# Reshaping an antibody interface against PsbQ-like protein 3

The helical site on chloroplastic PsbQ-like protein 3 from Arabidopsis thaliana poses a problem of mixed chemistry. Leucines and isoleucines lie beside acidic and basic side chains, so a binder must cover the nonpolar surface while leaving each charge a partner or access to water.

Target sequence: SSSANAADFFNFGAPPPEPERTVELAQEGLRKNAENIKRIKEIMIEKKLWKEGGKELRRSASNMKQDFYLIIQAKPPKDRPLFRSLYSSLFNSITKMDYAARDGDETKVLEYYINIVAILDDIFPRI

Starting antibody Fv: VH: QVQLQQSGPRLVRPSQTLSLTCAISGDSITKDLAPWSWIRQSPSRGLEWLGRTIYFYIFFNYYAVSVKSRITVNPDTSRNQFTLQLNSVTPEDTALYYCARGSLGGPPSSSFDYWGQGTLVTVSS VL: QSALTQPASVSGSPGQSITISCTGTSSDVGGFISVSWYQQHPDKAPKVLLYDVSKRPSGVSSRFSGSKSGNTASLTISGLQAEDQADYHCSSRPVPPYPVFGGGTKLTVL

The predicted pose of the binder on its target:
């Protein structure tokens, strides 16, 4: 055929089923990465590894965003605004913790971690 | 079982400092992420959260905007207690004062699961 | 300052059901915000009745139930009894974690 059309180029046919990340795996991933943040905070405070801790924090946050987005999409549409608000609150606090770590500001890292724990306590009973 | 025992003067003159103490038994002021709060109650305002202290490596103090210029909450680890100091009181600070243990993410029973017995403080000439 | 709004008083007869409302905003009652309810008898400290909108601590009667719709949380007491005569307070824990309270509701059992 001449110049490809968009459908041919992107292969929109029904592909064979792929293993997909289930809601249950996303929930487990979210819990695992919440524990990772606790460990990262301990390493930052105890070993003063701010740069390395910040990198691991951003990696855990990225994985948590993916899992939490998947959990939200599995909720009935009427419940999604609740979970989007929790998503926003959580990742705003993680971002503030990351910025505090870039400054080596131990007190603020601890303070934002306290906020993160409070938000996760609202999230986990609901998912 | 956790118990909170309050003490302190019940009459304070205007412009002076209100000072109350909350002694903790059955738990520790240094329990990680456990908020220890002061709350007051008056007919005009109902229950009003004033502030709290939380231990997590160090003590973090949080205060209500309405009183933050006048309030201090002081933890005392050696006596397992925490105090409320409210400066420059006026008759509008007359209230029944409570200490309470909150839950940041603690027991499922409540945000404030243990309360002191209450101390009625009157601010009067 | 976002005080939560409760009716000043409600009344009911024994055996009836009553509902106490607690109204705030999307930032203190709405959405994901946890709401708690406290019962306070005269000269006593408040005691938790409900947490996380509708959950009962151990030892609290199933006559007490809670719900939330939009920016309003509700406490319902069914099968009203004389001992239910008390003040009732709602509380929320917005993010950041500063608790706020409603103005309180005096329940009279006629």
């Amino acid at each position: 055929s001449s110049s490809a059309n968009a459908a041919d180029f992107f292969n929109f046919g029904a592909p064979p089923p792929e293993p997909e990340r289930t809601v249950e795996l996303a929930q487990e991933g979210l819990r695992k990465n919440a524990e990772n943040i606790k460990r990262i905070k301990e390493i930052m405070i105890e070993k003063k590894l701010w740069k390395e801790g910040g990198k691991e924090l951003r990696r855990s946050a990225s994985n948590m965003k993916q899992d939490f987005y998947l959990i939200i999409q599995a909720k009935p549409p009427k419940d999604r605004p609740l979970f989007r608000s929790l998503y926003s609150s959580l990742f705003n606090s993680i971002t503030k913790m990351d910025y505090a770590a870039r400054d080596g500001d131990e007190t603020k890292v601890l303070e934002y971690y306290i906020n993160i724990v409070a938000i996760l306590d609202d999230i986990f009973p609901r998912i | 079982q956790v118990q909170l025992q309050q003490s302190g003067p019940r009459l304070v003159r205007p412009s002076q400092t209100l000072s109350l103490t909350c002694a903790i038994s059955g738990d520790s002021i240094t329990k990680d992420l456990a908020p220890w709060s002061w709350i007051r109650q008056s007919p005009s305002r109902g229950l009003e959260w004033l502030g709290r202290t939380i231990y997590f490596y160090i003590f973090f103090n949080y205060y209500a905007v309405s009183v933050k210029s006048r309030i201090t909450v002081n933890p005392d680890t050696s006596r397992n207690q925490f105090t409320l100091q409210l400066n420059s009181v006026t008759p509008e600070d007359t209230a029944l004062y409570y200490c309470a243990r909150g839950s940041l993410g603690g027991p499922p029973s409540s945000s404030f699961d243990y309360w002191g017995q209450g101390t009625l403080v009157t601010v009067s000439s | 300052q976002s005080a939560l709004t409760q009716p000043a008083s409600v009344s009911g007869s024994p055996g009836q059901s009553i509902t106490i409302s607690c109204t705030g905003t999307s930032s203190d009652v709405g959405g994901f915000i946890s709401v708690s309810w406290y019962q306070q008898h005269p000269d006593k400290a408040p005691k938790v009745l409900l947490y996380d909108v509708s959950k009962r601590p151990s030892g609290v009667s199933s006559r007490f139930s809670g719900s939330k719709s939009g920016n309003t949380a509700s406490l319902t007491i069914s099968g009203l009894q004389a001992e239910d005569q008390a003040d009732y307070h709602c509380s929320s824990r917005p993010v950041p974690p500063y608790p706020v309270f409603g103005g309180g509701t005096k329940l009279t059992v006629l």

All structures and binding changes here come from a model's prediction and assessment of each variant's interface, not from measurement. Numbering is sequential along each chain, and antibody residues are labelled heavy or light.

At the start, heavy Phe56, Tyr57 and Phe60 in CDR-H2 cover a nonpolar patch around target Leu110 and Ile114. Light Arg93 and Asp52 form salt bridges with target Asp122 and Arg126, respectively. Each design is built on and compared with the reference, the best design so far.

## Heavy Gly106→Arg

This CDR-H3 design ranks about level with the reference, which stays. Glycine only grazes target Asp121, and arginine finds no lasting partner despite that nearby acid. Packing appears elsewhere, but the salt bridge from light Asp52 to target Arg126 is lost.

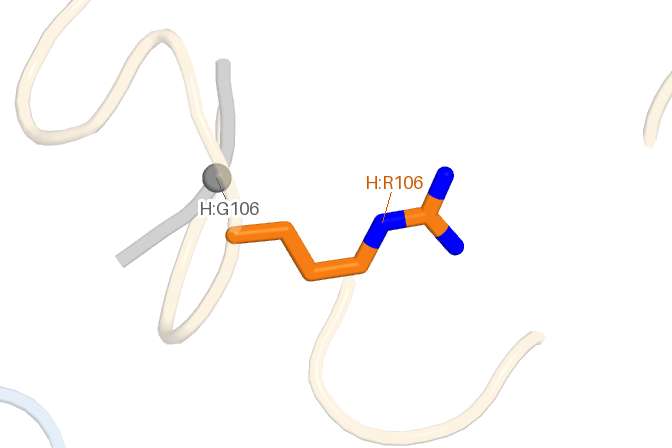
Heavy Gly106→Arg, with the old residue gray and the new orange; target residues, blue in close-ups, are too distant to appear here. Here and below, any dashes link polar atoms that lie close in one sampled model; the discussion ignores those that don't recur across predictions.

## Light Ser34→Lys

The design ranks worse. Serine in CDR-L1 lightly touches target Asp122 and Arg126, whereas lysine forms a salt bridge with Asp122 and a hydrogen bond to the target Asp121 backbone. However, target Arg126 loses its bridge to light Asp52 and ends up near the positive light Lys68. The new charge pair may cost more than it supplies.

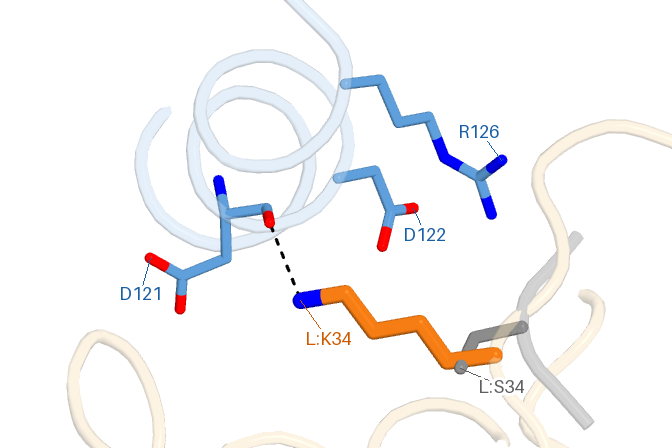
Light Ser34→Lys beside target Asp121, Asp122 and Arg126.

## Heavy Leu104→Ser

This variant is predicted to bind more weakly. The CDR-H3 leucine rests against target Ile114 and Ala118, while serine merely brushes target Asp121. Lost nonpolar cover is the likely cause, and a new hydrogen bond from heavy Tyr62 to target Glu111 apparently cannot repay it.

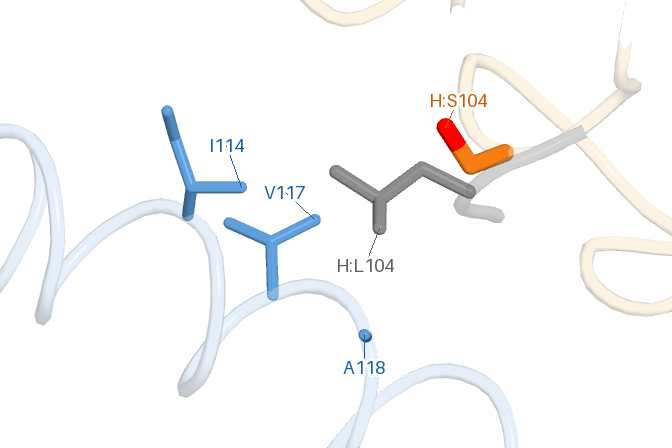
Heavy Leu104→Ser with target Ile114, Val117 and Ala118.

## Heavy Leu104→Tyr

Tyrosine underperforms in silico. It trades leucine's packing on target Ile114 and Ala118 for hydrogen bonds to their backbones and contact with target Val117. The light Asp52 salt bridge also disappears. Together with serine, this suggests that the position suits a medium-sized nonpolar side chain.

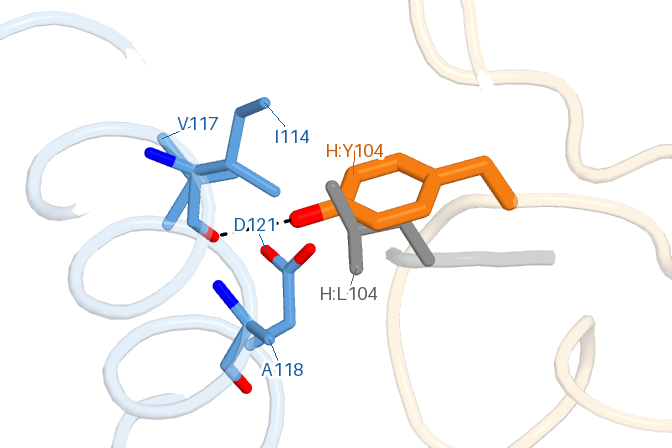
Heavy Leu104→Tyr with target Ile114, Val117, Ala118 and Asp121.

## Heavy Phe56→Ala/Tyr57→Gly

The pair ranks worse than the reference. Heavy Phe56 spans target Lys41, Leu110, Tyr113 and Ile114, and heavy Tyr57 covers target Ile45 and Leu110. Alanine keeps only Ile114, and glycine holds nothing steadily. Stripping both rings probably uncovers too much of the patch, though their separate shares are unknown.

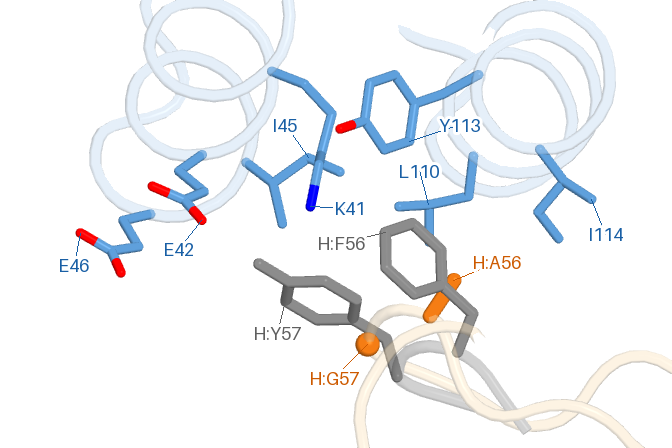
Heavy Phe56→Ala/Tyr57→Gly facing target residues including Lys41, Ile45, Leu110, Tyr113 and Ile114.

## Heavy Phe60→Met/light Val95→Lys

Predicted binding is far weaker. In the reference, heavy Phe60 lies against target Thr107, Leu110, Glu111 and Ile114, and light Val95 in CDR-L3 meets target Ile119. The variant cannot be placed reliably, so its contacts are unknown. Either losing the ring or putting a charge beside isoleucine could be responsible.

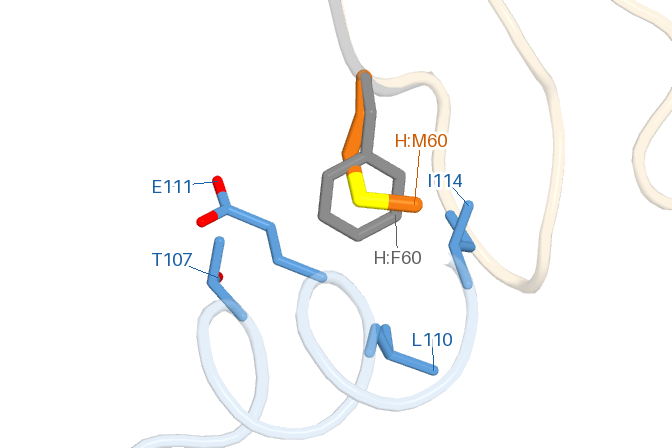
Heavy Phe60→Met with target Thr107, Leu110, Glu111 and Ile114.

## Heavy Ile58→Leu/light Pro97→His

The ranking is essentially unchanged, and neither substitution is kept. Heavy position 58 remains at the fringe, near target Thr107. In CDR-L3, histidine replaces a proline with no steady contact, reaching target Ile114 and hydrogen bonding to target Asn115. The contacts do not explain why these additions bring no gain.

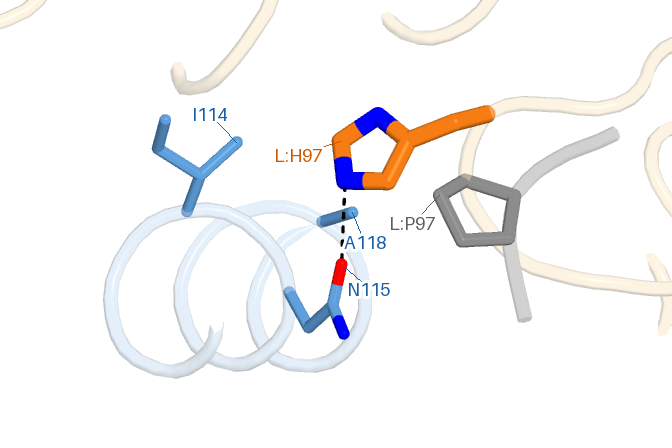
Light Pro97→His near target Ile114, Asn115 and Ala118.

## Heavy Phe60→Trp

With tryptophan, the design ranks worse. The larger ring touches the same target residues as phenylalanine. Farther away, light Phe32 leaves target Leu82, and light Asp52 approaches the like-charged target Asp122. The extra bulk may shift the antibody unfavorably.

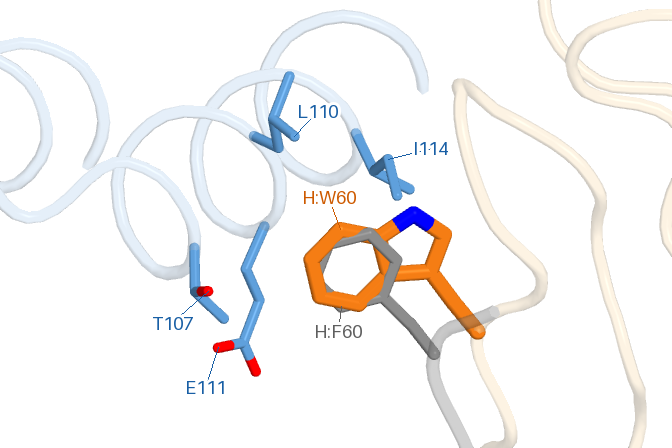
Heavy Phe60→Trp against target Thr107, Leu110, Glu111 and Ile114.

## Light Gly31→Leu

This design outperforms the reference in silico and replaces it. Glycine skims target Leu82, and leucine itself makes no stable contact. Its CDR-L1 neighbors change roles, however: light Phe32 releases target Leu82 and Leu86, while light Ile33 settles against target Leu82, Asp122 and Arg126. Replacing a flexible glycine plausibly favors a different loop shape, so the benefit appears indirect.

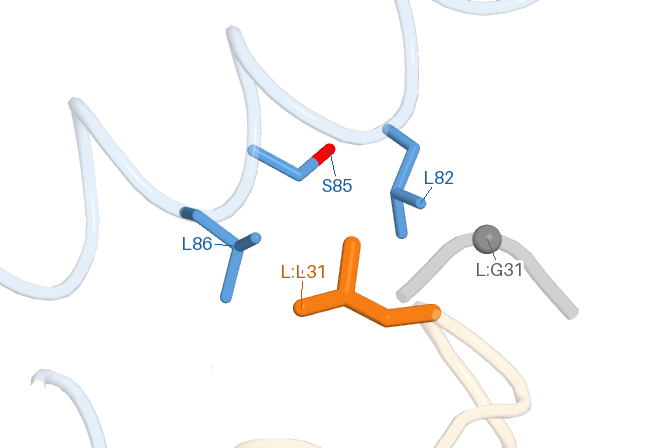
Light Gly31→Leu near target Leu82, Ser85 and Leu86.

## Heavy Phe56→Ala/Phe60→Leu

The double substitution ranks far worse than the new reference. Both phenylalanines cover target Leu110 and Ile114, and without them the model finds no trustworthy arrangement. Shrinking both probably undermines the nonpolar core, but neither substitution can be blamed alone.

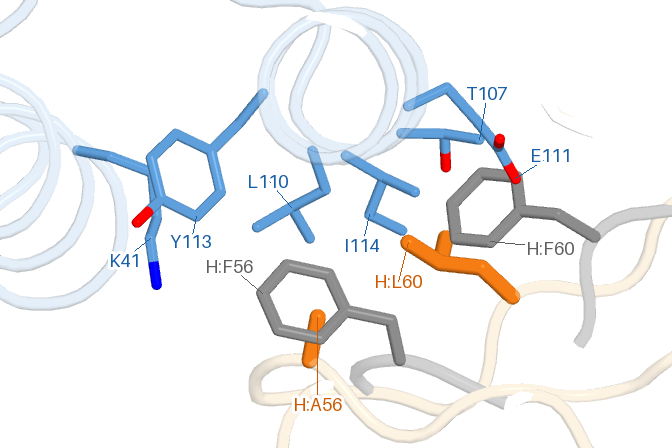
Heavy Phe56→Ala/Phe60→Leu with target Lys41, Thr107, Leu110, Glu111, Tyr113 and Ile114.

## Heavy Phe56→Leu

This variant is predicted to bind more tightly and becomes the reference, retaining light Leu31. Leucine gives up the ring's contact with target Lys41 but keeps target Leu110, Tyr113 and Ile114, while heavy Tyr57 gains packing on target Glu46. Unlike alanine, leucine seems large enough to cover the patch, and it may leave its neighbor more room than phenylalanine does.

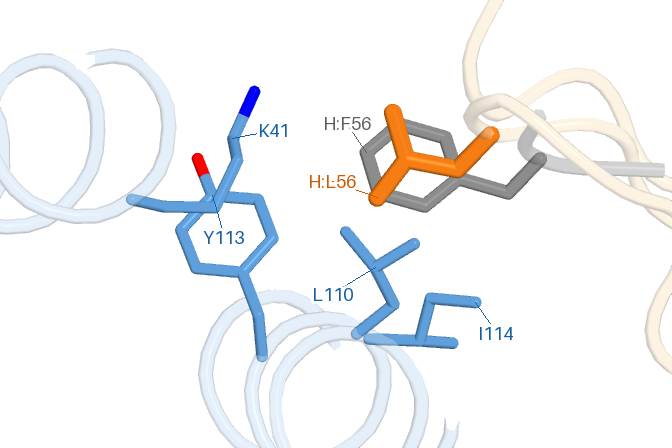
Heavy Phe56→Leu with target Lys41, Leu110, Tyr113 and Ile114.

## Light Phe32→Leu/Tyr98→Gly

The design roughly ties with the reference and is set aside. Neither position holds the target steadily before or after the change. Elsewhere, gains such as heavy Pro107 against target Pro125 may be offset by heavy Phe60 leaving target Thr107.

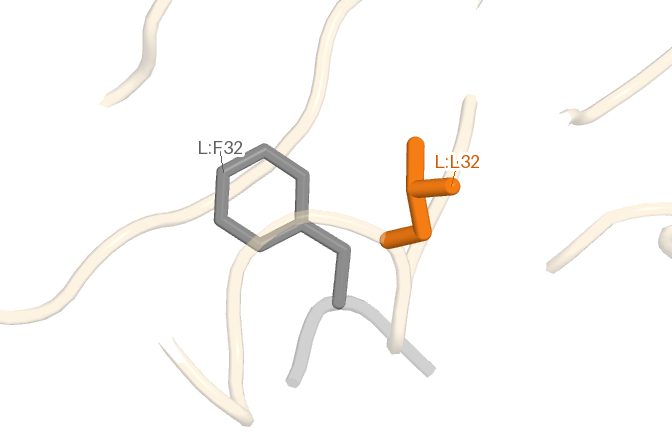
Light Phe32→Leu, with no target residue near enough to draw.

## Light Phe32→Leu/Pro97→Gln

This pair ranks slightly better, and both substitutions enter the reference. Light position 32 still lacks a steady contact. Unlike proline, glutamine hydrogen bonds to target Asn115 and rests on target Ala118, while light Pro96 picks up target Ile119. These contacts offer a plausible explanation, but no design tests glutamine alone, and histidine earlier reaches Asn115 without an overall gain.

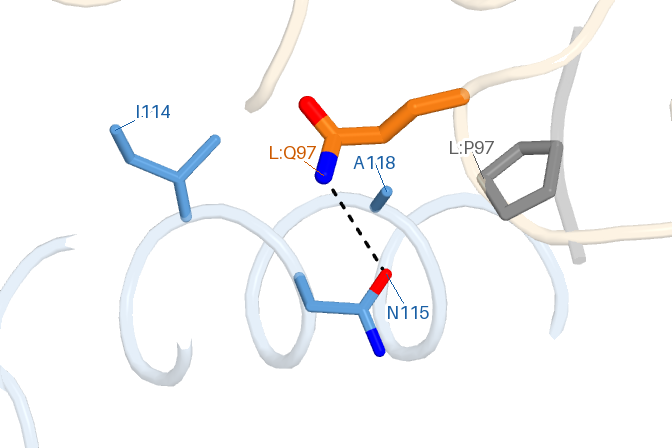
Light Pro97→Gln near target Ile114, Asn115 and Ala118.

## Light Ser34→Leu

Predicted binding is about the same, so serine stays. Leucine turns marginal contacts into packing against target Asp122, Pro125 and Arg126. Meanwhile heavy Leu33, heavy Leu104 and light Ile33 lose target Val117, Ala118 and Leu82, respectively. Contact seems to be redistributed with no net benefit.

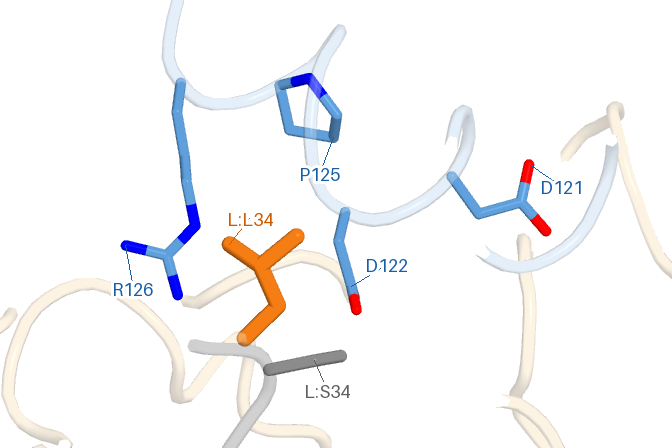
Light Ser34→Leu beside target Asp121, Asp122, Pro125 and Arg126.

## Heavy Phe60→Val/light Arg93→Asn

The design underperforms in silico by a wide margin and is dropped. It removes both a ring from the nonpolar patch and the charge that pairs with target Asp122. The predicted complex is too uncertain to show new contacts, and either loss or both could matter.

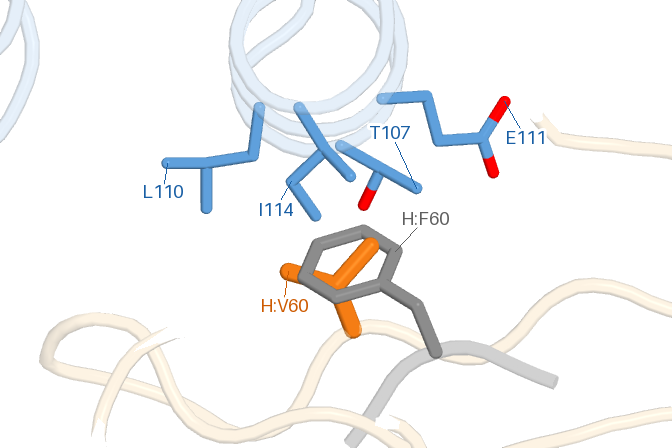
Heavy Phe60→Val with target Thr107, Leu110, Glu111 and Ile114.

## Heavy Phe56→Leu with light Gly31→Leu/Phe32→Leu/Pro97→Gln

The best design overall carries these four substitutions. It ranks far better than the starting antibody, and its interface is predicted with confidence.

Final sequence: VH: QVQLQQSGPRLVRPSQTLSLTCAISGDSITKDLAPWSWIRQSPSRGLEWLGRTIYLYIFFNYYAVSVKSRITVNPDTSRNQFTLQLNSVTPEDTALYYCARGSLGGPPSSSFDYWGQGTLVTVSS VL: QSALTQPASVSGSPGQSITISCTGTSSDVGLLISVSWYQQHPDKAPKVLLYDVSKRPSGVSSRFSGSKSGNTASLTISGLQAEDQADYHCSSRPVPQYPVFGGGTKLTVL

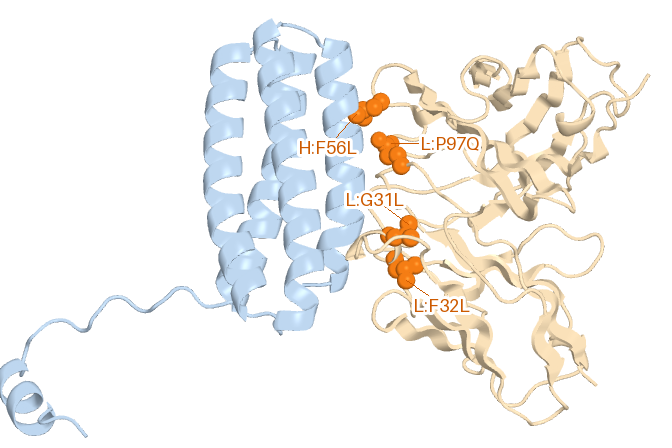
The final complex, with the target pale blue, the antibody pale orange and the substituted side chains as orange spheres.

## What this target wants from a binder

The predictions favor well-fitted nonpolar cover over target Leu110, Tyr113, Ile114 and Ala118, supplied by leucine at heavy 56, phenylalanine at heavy 60 and leucine at heavy 104. At the edge, heavy Tyr57 combines packing with hydrogen bonds to target Lys41 and Glu46.

Around the polar residues, the favored arrangement pairs light Arg93 with target Asp122, the heavy Gly105 backbone with target Asp121 and, more tentatively, light Gln97 with target Asn115. Leucine at light 31 appears to help light Ile33 cover target Leu82 and Leu86 and offer its backbone to target Arg126.

The predictions disfavor shrinking two CDR-H2 rings together, tryptophan at heavy 60, serine or tyrosine at heavy 104, and lysine at light 34. Every design that replaces heavy Phe60 ranks lower, although only tryptophan is tested alone. A new hydrogen bond or salt bridge does not ensure tighter predicted binding, so judge each substitution by what happens across the whole interface.